# A Nanobody against a Putative DNA-Binding Prophage Protein: Mutations at the Interface

The target is a putative DNA-binding protein encoded by a prophage, a viral genome resident in a bacterium, from the order Enterobacterales. The chain shown may be only one domain of it.

Target sequence: MSKLTKRMEKLALLAGGSFKTVHDRLRIAGRLSQHLHKLNIQIQDLQHLKSSHIESYVMTRREAGITPRTLQNEMAALRTILAKYGHQKFVQSERIRKKAYG

The site lies mainly on helices. Its greasy part is formed by Leu13, Phe19, Val22 and Leu26, with His23 among them. Around these sit charged and polar residues: Lys6, Glu9, Arg27, Arg31 and Gln34. Met1, in a loop, adds a flexible hydrophobic side chain at one edge.

The binder is a nanobody, a single antibody domain that usually grips its target through three loops, CDR1, CDR2 and CDR3. Its residues are numbered sequentially along the chain, not by an antibody scheme.

Starting nanobody: QVQLQESGGGLVQAGGSLTLSCAVSGLPLSYLAMGWFRQAPGKEREFVAAISWIGGSTYYTDSVKGRFTISRDNAKNTVFLQMNSLKPEDTAVYYCAANYEFTPRSARRQELYLYWGQGTQVTVSS

A model of the two together, with the target as the first chain:
């Protein structure tokens, strides 16, 4: 299990909230980690996570037929995790929003 | 970090019973869906059983239905596999595994599990 996955899980727990909210963050973090692993993207820590990695995840979810509303919820969960680490701005970028909705 | 440790394996005669345990540390078990997989010598690892993260939904491979029971004790942070009516073909290393998602398809696919134990040997003699 990668150091990135462990860090995202820790931050998902620390961000707090209801059991369901925390579980949703953990599920989404796990899904992002599996996505990156399938693409052989070797990230050891959150500081190396790039917007292109998130864009790739979004595109894969769109191709799988995931609704824009569900993607909005997934991006909100990822934003919460990344805000704890200082990466909030690229989850909110117009490019990522465009790929999630357009 | 989430860690899984199996215990309870050993040697048993055909028709006997064993209970495997999987102790979970690093995260409350209530967040995890859990599965058991096994690997016989010279064979690929195969799905045995899975249990959902919140409810009691369970799935079993056909060859163990009615003989094996997966259960969870969230207070002990432990998942169990009760194995009854053991057969020599049940001989394998048994692994517990964990994920956050649980569907009939994802429960059976080992590549979707994020965490794995070291395994415990079960040997069933004839």
């Amino acid at each position: 299990m990668s150091k990135l996955t462990k860090r995202m899980e820790k931050l998902a727990l620390l961000a707090g909230g209801s059991f369901k909210t925390v579980h949703d963050r953990l599920r989404i973090a796990g899904r992002l980690s599996q996505h990156l692993h399938k693409l052989n993207i070797q990230i050891q820590d959150l500081q190396h996570l790039k917007s292109s990695h998130i864009e790739s995840y979004v595109m894969t979810r769109r191709e799988a037929g995931i609704t824009p509303r569900t993607l909005q919820n997934e991006m909100a969960a990822l934003r919460t995790i990344l805000a704890k680490y200082g990466h909030q701005k690229f989850v909110q970028s117009e490019r990522i929003r465009k790929k999630a909705y357009g | 970090q989430v860690q899984l440790q199996e215990s309870g394996g050993g040697l048993v005669q055909a028709g006997g019973s064993l209970t495997l345990s999987c102790a979970v540390s690093g995260l409350p078990l209530s967040y995890l869906a859990m599965g058991w997989f096994r690997q016989a010598p010279g064979k690929e690892r195969e799905f045995v059983a899975a249990i959902s993260w919140i409810g009691g939904s369970t799935y079993y491979t056909d060859s163990v239905k009615g003989r094996f029971t997966i259960s969870r004790d969230n207070a002990k942070n432990t998942v169990f596999l009760q194995m009854n009516s053991l057969k020599p073909e049940d001989t394998a290393v048994y692994y517990c595994a964990a994920n956050y998602e649980f569907t009939p398809r994802s429960a059976r696919r080992q590549e979707l599990y994020l965490y794995w134990g070291q395994g415990t040997q079960v040997t069933v003699s004839s």

In the starting model, Leu27, Ser30 and Tyr31 of CDR1 and Trp53 of CDR2 met the greasy part of the site, while CDR3 reached Glu9, the arginines, Gln34 and Met1. All structures here are models, and every statement about binding rests on a computed score of the modelled interface, not on a measurement. Each mutant was compared with the template, the best design up to that point.

1. The first mutant carried valine in place of Ile54 in CDR2, and aspartate in place of Glu111 and asparagine in place of Leu114 in CDR3. It was expected to be a weaker binder, and the template stayed unchanged. In the template, the nanobody's Leu114 lay against the target's Met1 and Gln34; Glu111 only grazed Gln34, and Ile54 had no lasting contact. The mutant's own contacts could not be modelled with confidence. Polar asparagine was probably a poorer partner for Met1 than leucine, though the three changes were not separated.

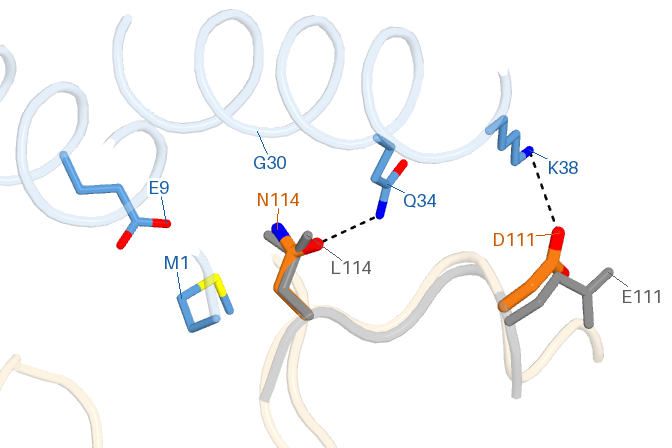
Asparagine in place of Leu114 and aspartate in place of Glu111, near target residues Met1, Glu9 and Gln34; the old side chains are gray, the new ones orange and the target's residues blue. Only one of the repeated predictions is pictured each time, with dashes for its possible hydrogen bonds; the text follows the consensus of the predictions, so the two can differ.

2. The next mutant had two CDR1 mutations, tyrosine in place of Leu27 and asparagine in place of Ser30, and one in CDR3, aspartate in place of Tyr113. Predicted affinity fell, so none was kept. Leu27 had touched the target's Leu13, Ser30 had touched Phe19, and Tyr113 had made slight contact with Gln34. No reliable placement emerged for the new side chains. One plausible factor is that asparagine brought more polarity to the aromatic face of Phe19.

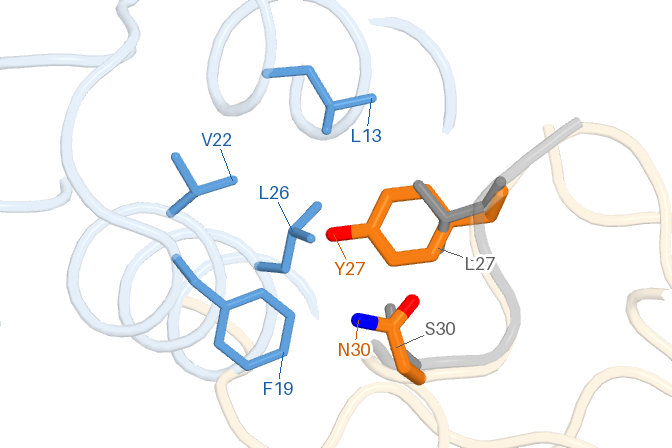
Tyrosine in place of Leu27 and asparagine in place of Ser30, laid onto the template's pose, near target residues Leu13, Phe19, Val22 and Leu26.

3. Two CDR3 positions changed together: glutamine replaced Leu112 and valine replaced Leu114. This mutant, too, was expected to bind more weakly, and the template was retained. Leu112 had held the target's Gln34 through a backbone hydrogen bond, while the side chain of Leu114 covered Met1 and Gln34. The model left the fate of both contacts uncertain. Valine is smaller than leucine, so it may have covered less of Met1.

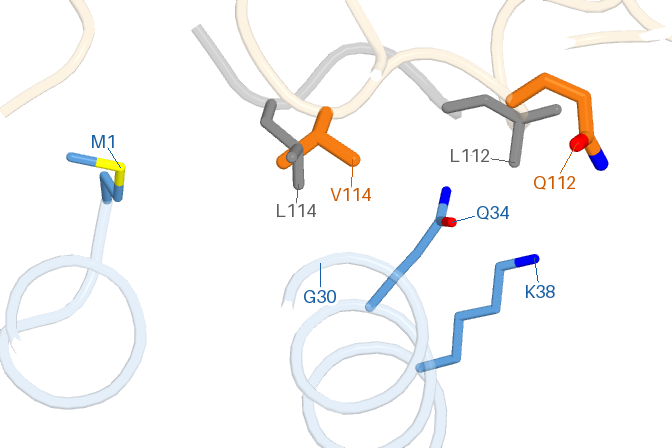
Valine in place of Leu114 and glutamine in place of Leu112, near target residues Met1, Gly30 and Gln34.

4. This mutant combined isoleucine in place of Leu27, alanine in place of Ser30 and tyrosine in place of Trp53. Predicted affinity rose, and all three mutations passed into the template. Residue 27 shifted its contact from the target's Leu13 to Leu26. Alanine still touched Phe19, whereas Tyr53 kept only the His23 part of the tryptophan's contact with Phe19 and His23. The contacts did not grow in number, so they do not account for the gain, nor do they show which mutation mattered.

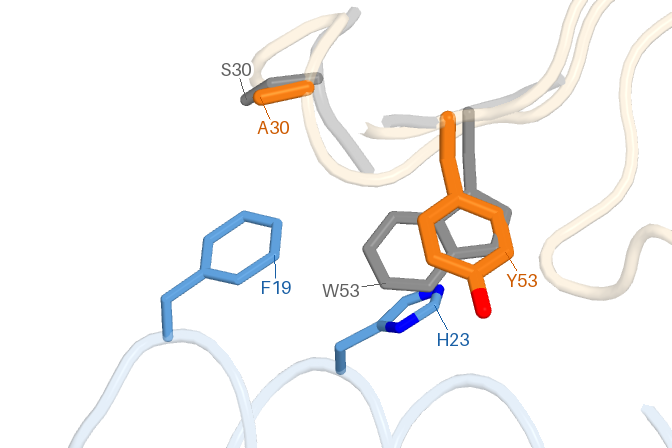
Tyrosine in place of Trp53 and alanine in place of Ser30, near target residues Phe19 and His23.

5. Leucine in place of Ala30, serine in place of Tyr53 and glycine in place of Tyr115 made up the next mutant. It was expected to be a much weaker binder and was set aside. In the template, Ala30 touched the target's Phe19, Tyr53 lay on His23, and Tyr115 both covered Met1 and hydrogen-bonded to Glu9. The mutant could not be placed reliably. Glycine has no side chain with which to replace the tyrosine's contacts, a likely contributor to the large loss.

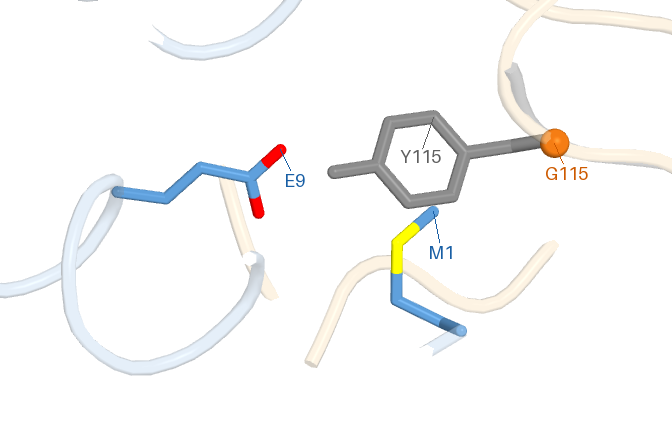
Glycine in place of Tyr115, laid onto the template's pose, near target residues Met1 and Glu9.

6. Asparagine in place of Ala30 was paired with methionine in place of Tyr53. Predicted affinity fell, and the template did not change. Both new residues kept their neighbors, asparagine at the target's Phe19 and methionine at His23. The differences lay elsewhere: Gln1 lost a hydrogen bond to Lys6, the backbone of Tyr31 lost one to His23, and Glu101 lost its salt bridge with Arg27. These losses fit the weaker prediction, but the contacts do not reveal how the mutations caused them.

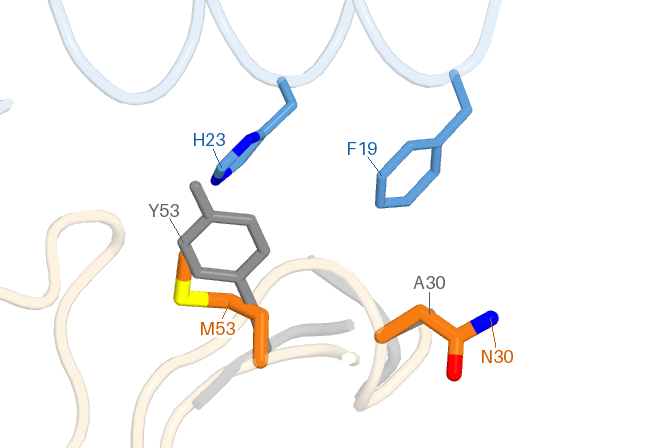
Methionine in place of Tyr53 and asparagine in place of Ala30, near target residues Phe19 and His23.

7. Three tyrosines were replaced at once: Tyr31 by serine, Tyr53 by serine and Tyr100 by phenylalanine. The result was expected to be a far weaker binder, and the template was kept. Tyr31 had nestled among the target's Phe19, Val22, His23 and Leu26, and Tyr53 had met His23. Tyr100 had hydrogen-bonded to Glu9 while also touching Leu26 and Arg27. No trustworthy pose followed. The two serines probably gave up much of the aromatic surface facing the target, though the share of each change is unknown.

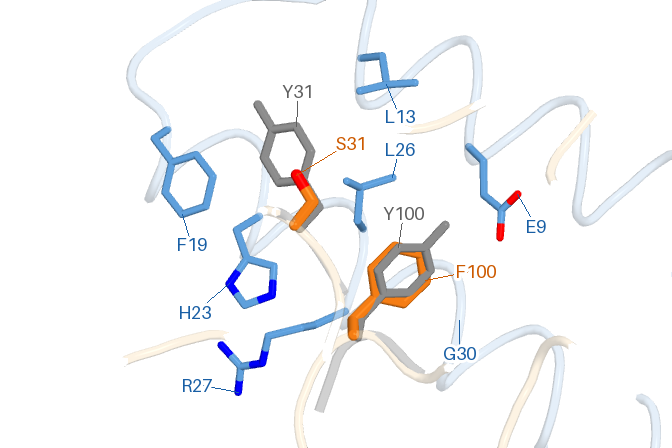
Phenylalanine in place of Tyr100 and serine in place of Tyr31, laid onto the template's pose, near target residues Glu9, Phe19, His23, Leu26 and Arg27.

8. Next came isoleucine in place of Ala30 and arginine in place of Tyr31, neighbors in CDR1. Predicted affinity dropped sharply, and neither mutation was adopted. Ala30 had rested on the target's Phe19, beside the broad contact of Tyr31 with Phe19, Val22, His23 and Leu26. The modelled mutant offered no dependable contacts to compare. Arginine carries a charge where tyrosine had offered an aromatic ring to mostly hydrophobic residues, which may explain part of the loss.

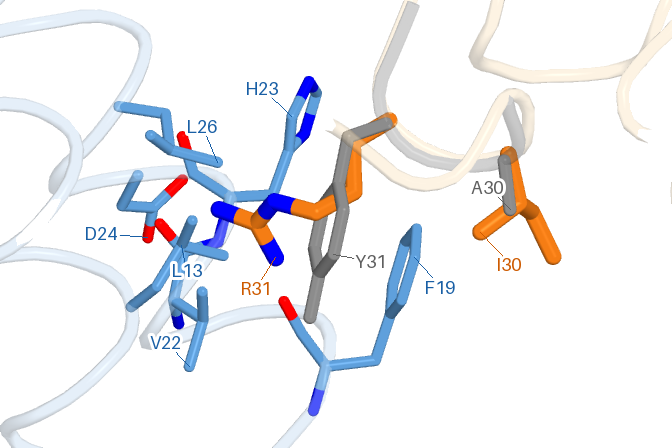
Arginine in place of Tyr31 and isoleucine in place of Ala30, laid onto the template's pose, near target residues Phe19, Val22, His23 and Leu26.

9. Three CDR3 mutations were tested together: isoleucine in place of Phe102, proline in place of Gln110 and serine in place of Leu112. This mutant was expected to be a stronger binder, and it became the template. Positions 102 and 110 had no lasting contact with the target before or after. Ser112 preserved the backbone hydrogen bond to the target's Gln34, showing that the leucine side chain was not needed for it. The recorded contacts leave the improvement itself unexplained.

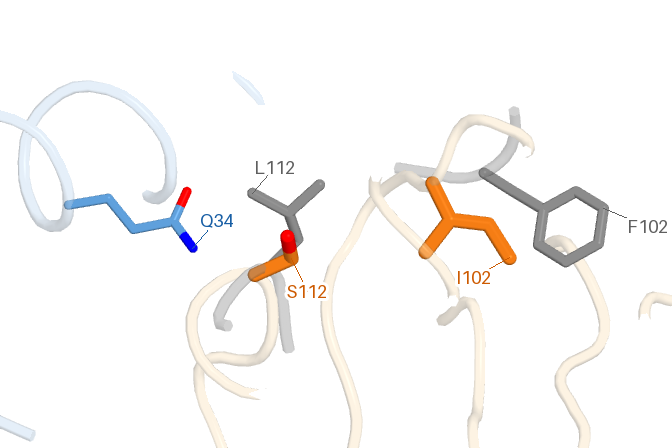
Serine in place of Leu112 and isoleucine in place of Phe102, near target residue Gln34.

10. Isoleucine was placed at two sites, replacing Tyr31 in CDR1 and Ser112 in CDR3. Predicted affinity fell steeply, so the template stood. Tyr31 had covered the target's Phe19, Val22, His23 and Leu26, and Ser112 had held Gln34 through its backbone. Neither interaction could be traced with confidence in the mutant. Isoleucine is hydrophobic but not aromatic, so it may have been a poor substitute for the tyrosine ring; the change at 112 could also have contributed.

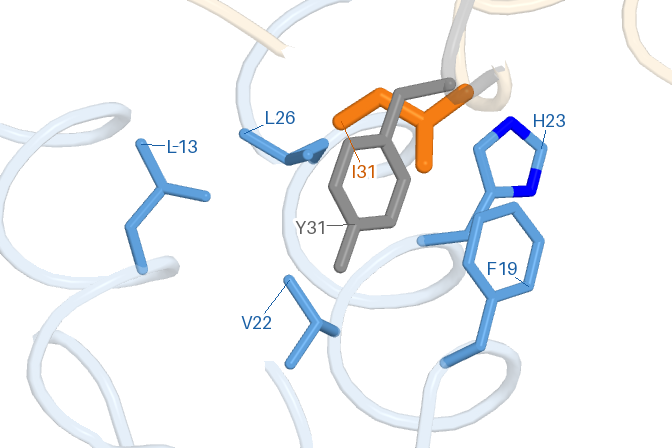
Isoleucine in place of Tyr31, laid onto the template's pose, near target residues Phe19, Val22, His23 and Leu26.

11. This mutant had serine in place of both Ala30 and Tyr53, and aspartate in place of Asn99. It was expected to bind much more weakly, and the template was not altered. Ala30 had touched the target's Phe19; Tyr53, in the current template, spanned Phe19 and His23; Asn99 had only brushed Gln34. The new contacts remained unclear. Serine at 53 is small and not aromatic, so it probably left much of the tyrosine's surface unreplaced.

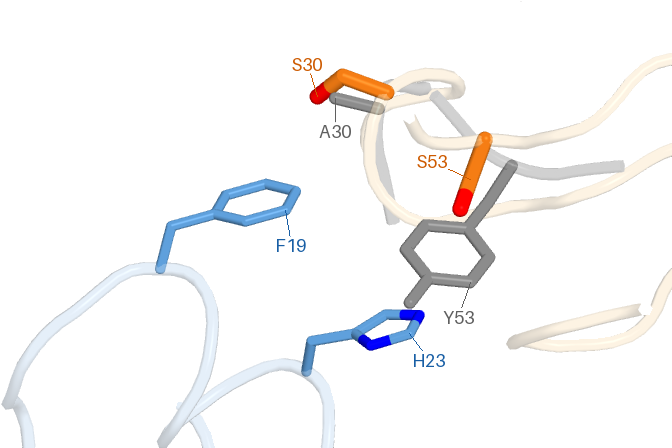
Serine in place of Tyr53 and serine in place of Ala30, near target residues Phe19 and His23.

12. In CDR3, glutamine took the place of Glu101 and asparagine the place of Leu114. Predicted affinity fell by a large margin, and both mutations were dropped. Glu101 had formed salt bridges with the target's Arg27 and Arg31, while Leu114 had rested on Met1 and Gln34. The mutant's interface was not modelled clearly. Glutamine is uncharged and cannot form those salt bridges, a probable part of the loss alongside the change at 114.

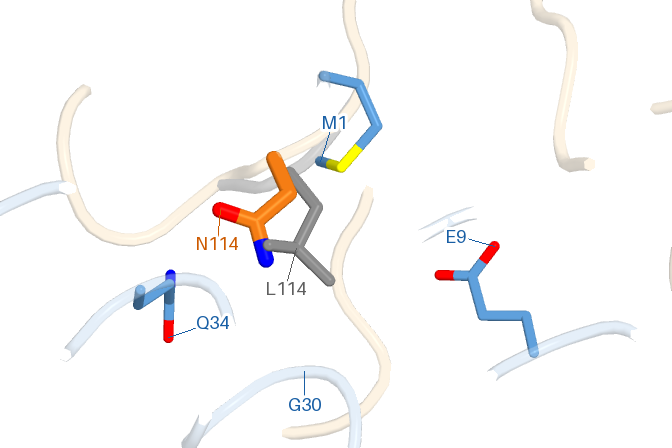
Asparagine in place of Leu114, laid onto the template's pose, near target residues Met1, Glu9 and Gln34.

13. Leucine in place of Asn99 and tryptophan in place of Glu101 came next, again in CDR3. The mutant was expected to be a far weaker binder, leaving the template as it was. Asn99 had made only marginal contact with the target's Gln34, but Glu101 had paired with Arg27 and Arg31. No clear arrangement replaced these contacts. Tryptophan lacks the negative charge that suited the two arginines, which probably hurt, although leucine at 99 may also have played a part.

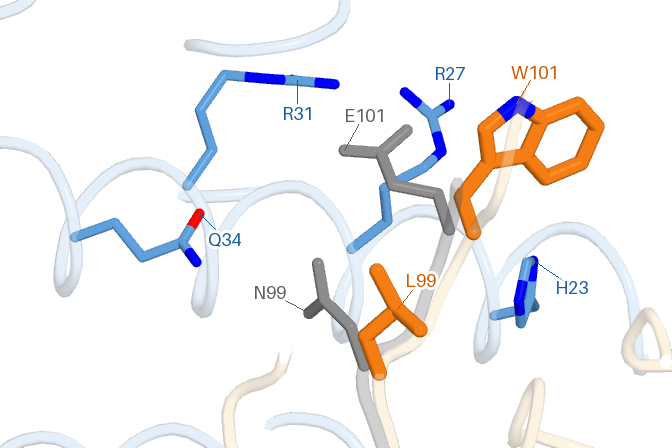
Tryptophan in place of Glu101 and leucine in place of Asn99, near target residues His23, Arg27, Arg31 and Gln34.

14. Histidine replaced both Tyr53 and Ser112, and glutamine replaced Leu114. Predicted affinity fell, and the template was kept. His53 still met the target's Phe19 and His23. At 112, however, the backbone hydrogen bond to Gln34 gave way to a glancing touch, Gln114 kept Gln34 but lost Met1, and Tyr115 no longer lay against Glu9. The loss of Met1 is consistent with glutamine being more polar than leucine, but the three mutations were not tested apart.

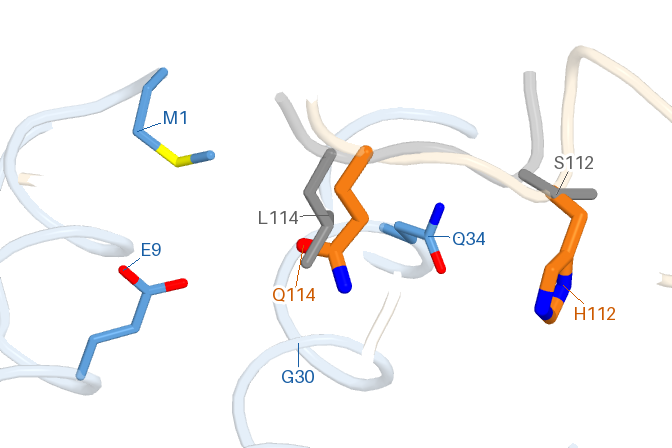
Glutamine in place of Leu114 and histidine in place of Ser112, near target residues Met1, Glu9 and Gln34.

15. Phenylalanine in place of Leu32 in CDR1 was combined with asparagine in place of Ile54 in CDR2. This was expected to be a stronger binder, and both mutations entered the template. Residue 32 had no lasting contact with the target in either form. Ile54 had touched Phe19, a contact that asparagine did not keep, while the unchanged Ile27 gained one with Glu9. That exchange does not plainly explain the improvement.

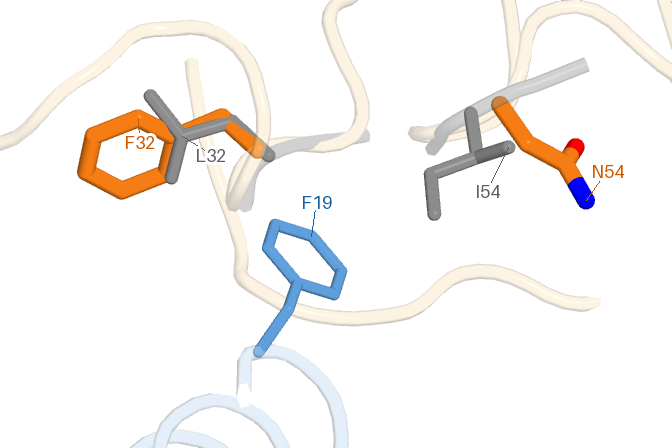
Asparagine in place of Ile54 and phenylalanine in place of Leu32, near target residue Phe19.

16. The next CDR3 mutant bore histidine in place of Tyr113, phenylalanine in place of Leu114 and valine in place of Tyr115. Its predicted affinity fell heavily, and the template was unchanged. Tyr113 had barely met the target's Gln34, Leu114 had covered Met1 and Gln34, and Tyr115 had lain on Met1 and Glu9 with a hydrogen bond to Glu9. Confidence in the new pose was lacking. Valine has no hydroxyl group with which to keep that hydrogen bond, a likely cost among the three changes.

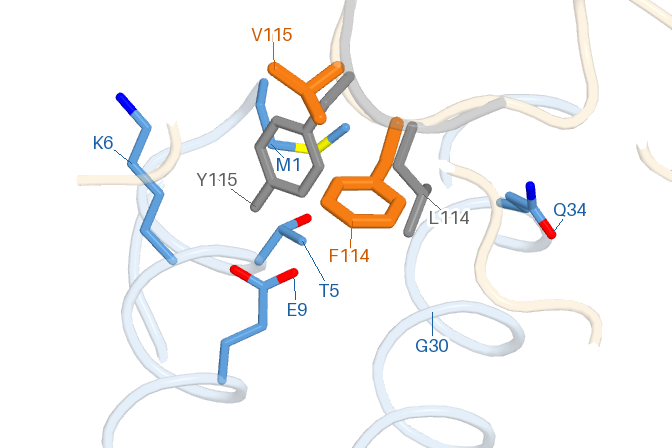
Phenylalanine in place of Leu114 and valine in place of Tyr115, laid onto the template's pose, near target residues Met1, Glu9 and Gln34.

17. Phenylalanine in place of Ile27 was joined by asparagine in place of Glu111. The mutant was expected to be a weaker binder, so the template remained. Phe27 kept the isoleucine's contacts with the target's Glu9 and Leu13 and added Leu26, while residue 111 still only skimmed Gln34. The contacts therefore do not explain the fall; they show that an additional contact need not bring a better prediction.

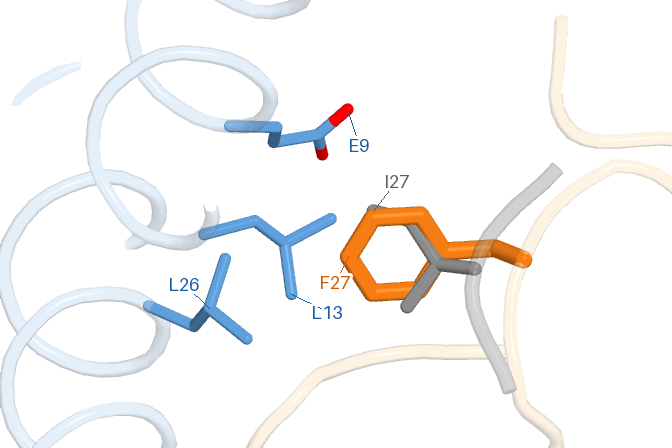
Phenylalanine in place of Ile27, near target residues Glu9, Leu13 and Leu26.

18. The mutant here paired asparagine in place of Ile27 with valine in place of Tyr53 and phenylalanine in place of Tyr113. Predicted affinity fell, and the template was retained. Asn27 lost Glu9 and held only a faint contact with the target's Leu13, Val53 kept His23 but lost Phe19, and residue 113 still just grazed Gln34. Asparagine's polarity probably suited Leu13 less well than isoleucine, while the smaller valine may also have contributed.

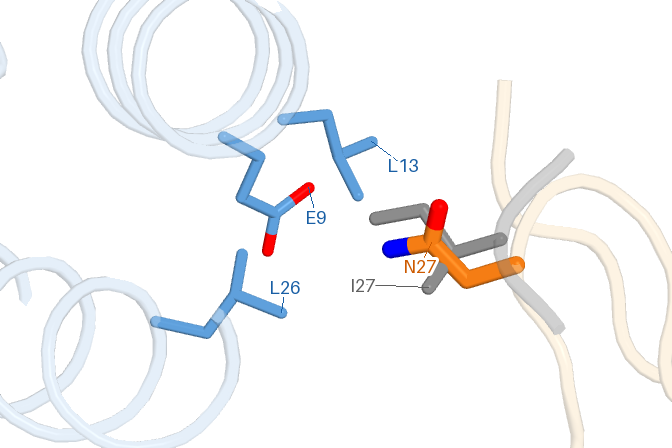
Asparagine in place of Ile27, near target residues Glu9, Leu13 and Leu26.

The best design was therefore the template formed in paragraph 15. It was predicted to be a far stronger binder than the starting nanobody, with moderate confidence in its modelled interface.

Final nanobody: QVQLQESGGGLVQAGGSLTLSCAVSGIPLAYFAMGWFRQAPGKEREFVAAISYNGGSTYYTDSVKGRFTISRDNAKNTVFLQMNSLKPEDTAVYYCAANYEITPRSARRPESYLYWGQGTQVTVSS

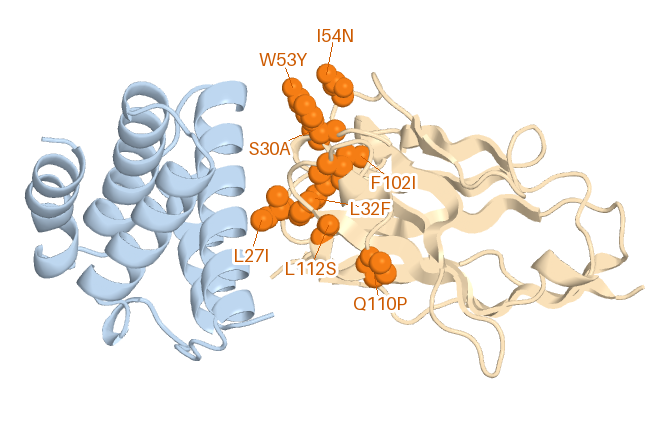
The whole final complex, with the target in pale blue, the binder in pale orange, and the side chains that differ from the start as orange spheres.

What this target wants from a binder can be stated only as what the predictions favor, because mutations always came in groups. The greasy part of the site, around Phe19, Val22, His23 and Leu26, favored tyrosine at 31: serine, arginine and isoleucine all accompanied large predicted losses. Tyrosine was also favored at 53, where serine, methionine, histidine and valine all appeared in weaker mutants. Small alanine suited position 30 beside Phe19, and isoleucine suited 27 better than the polar or aromatic residues tried there.

In CDR3, the predictions favored keeping Tyr100 and Tyr115, which hydrogen-bond to Glu9, and a negative charge at 101 facing Arg27 and Arg31. Leucine was favored at 114 beside Met1 and Gln34, since asparagine, valine, glutamine and phenylalanine all came with losses. At 112, serine kept the backbone hydrogen bond to Gln34 and belonged to an improved design.

The changes to avoid are therefore loss of the tyrosines, loss of the charge at 101, and polar residues at 27 or 114. Two cautions remain. Contacts alone did not explain every gain, and how much each mutation contributed is still open.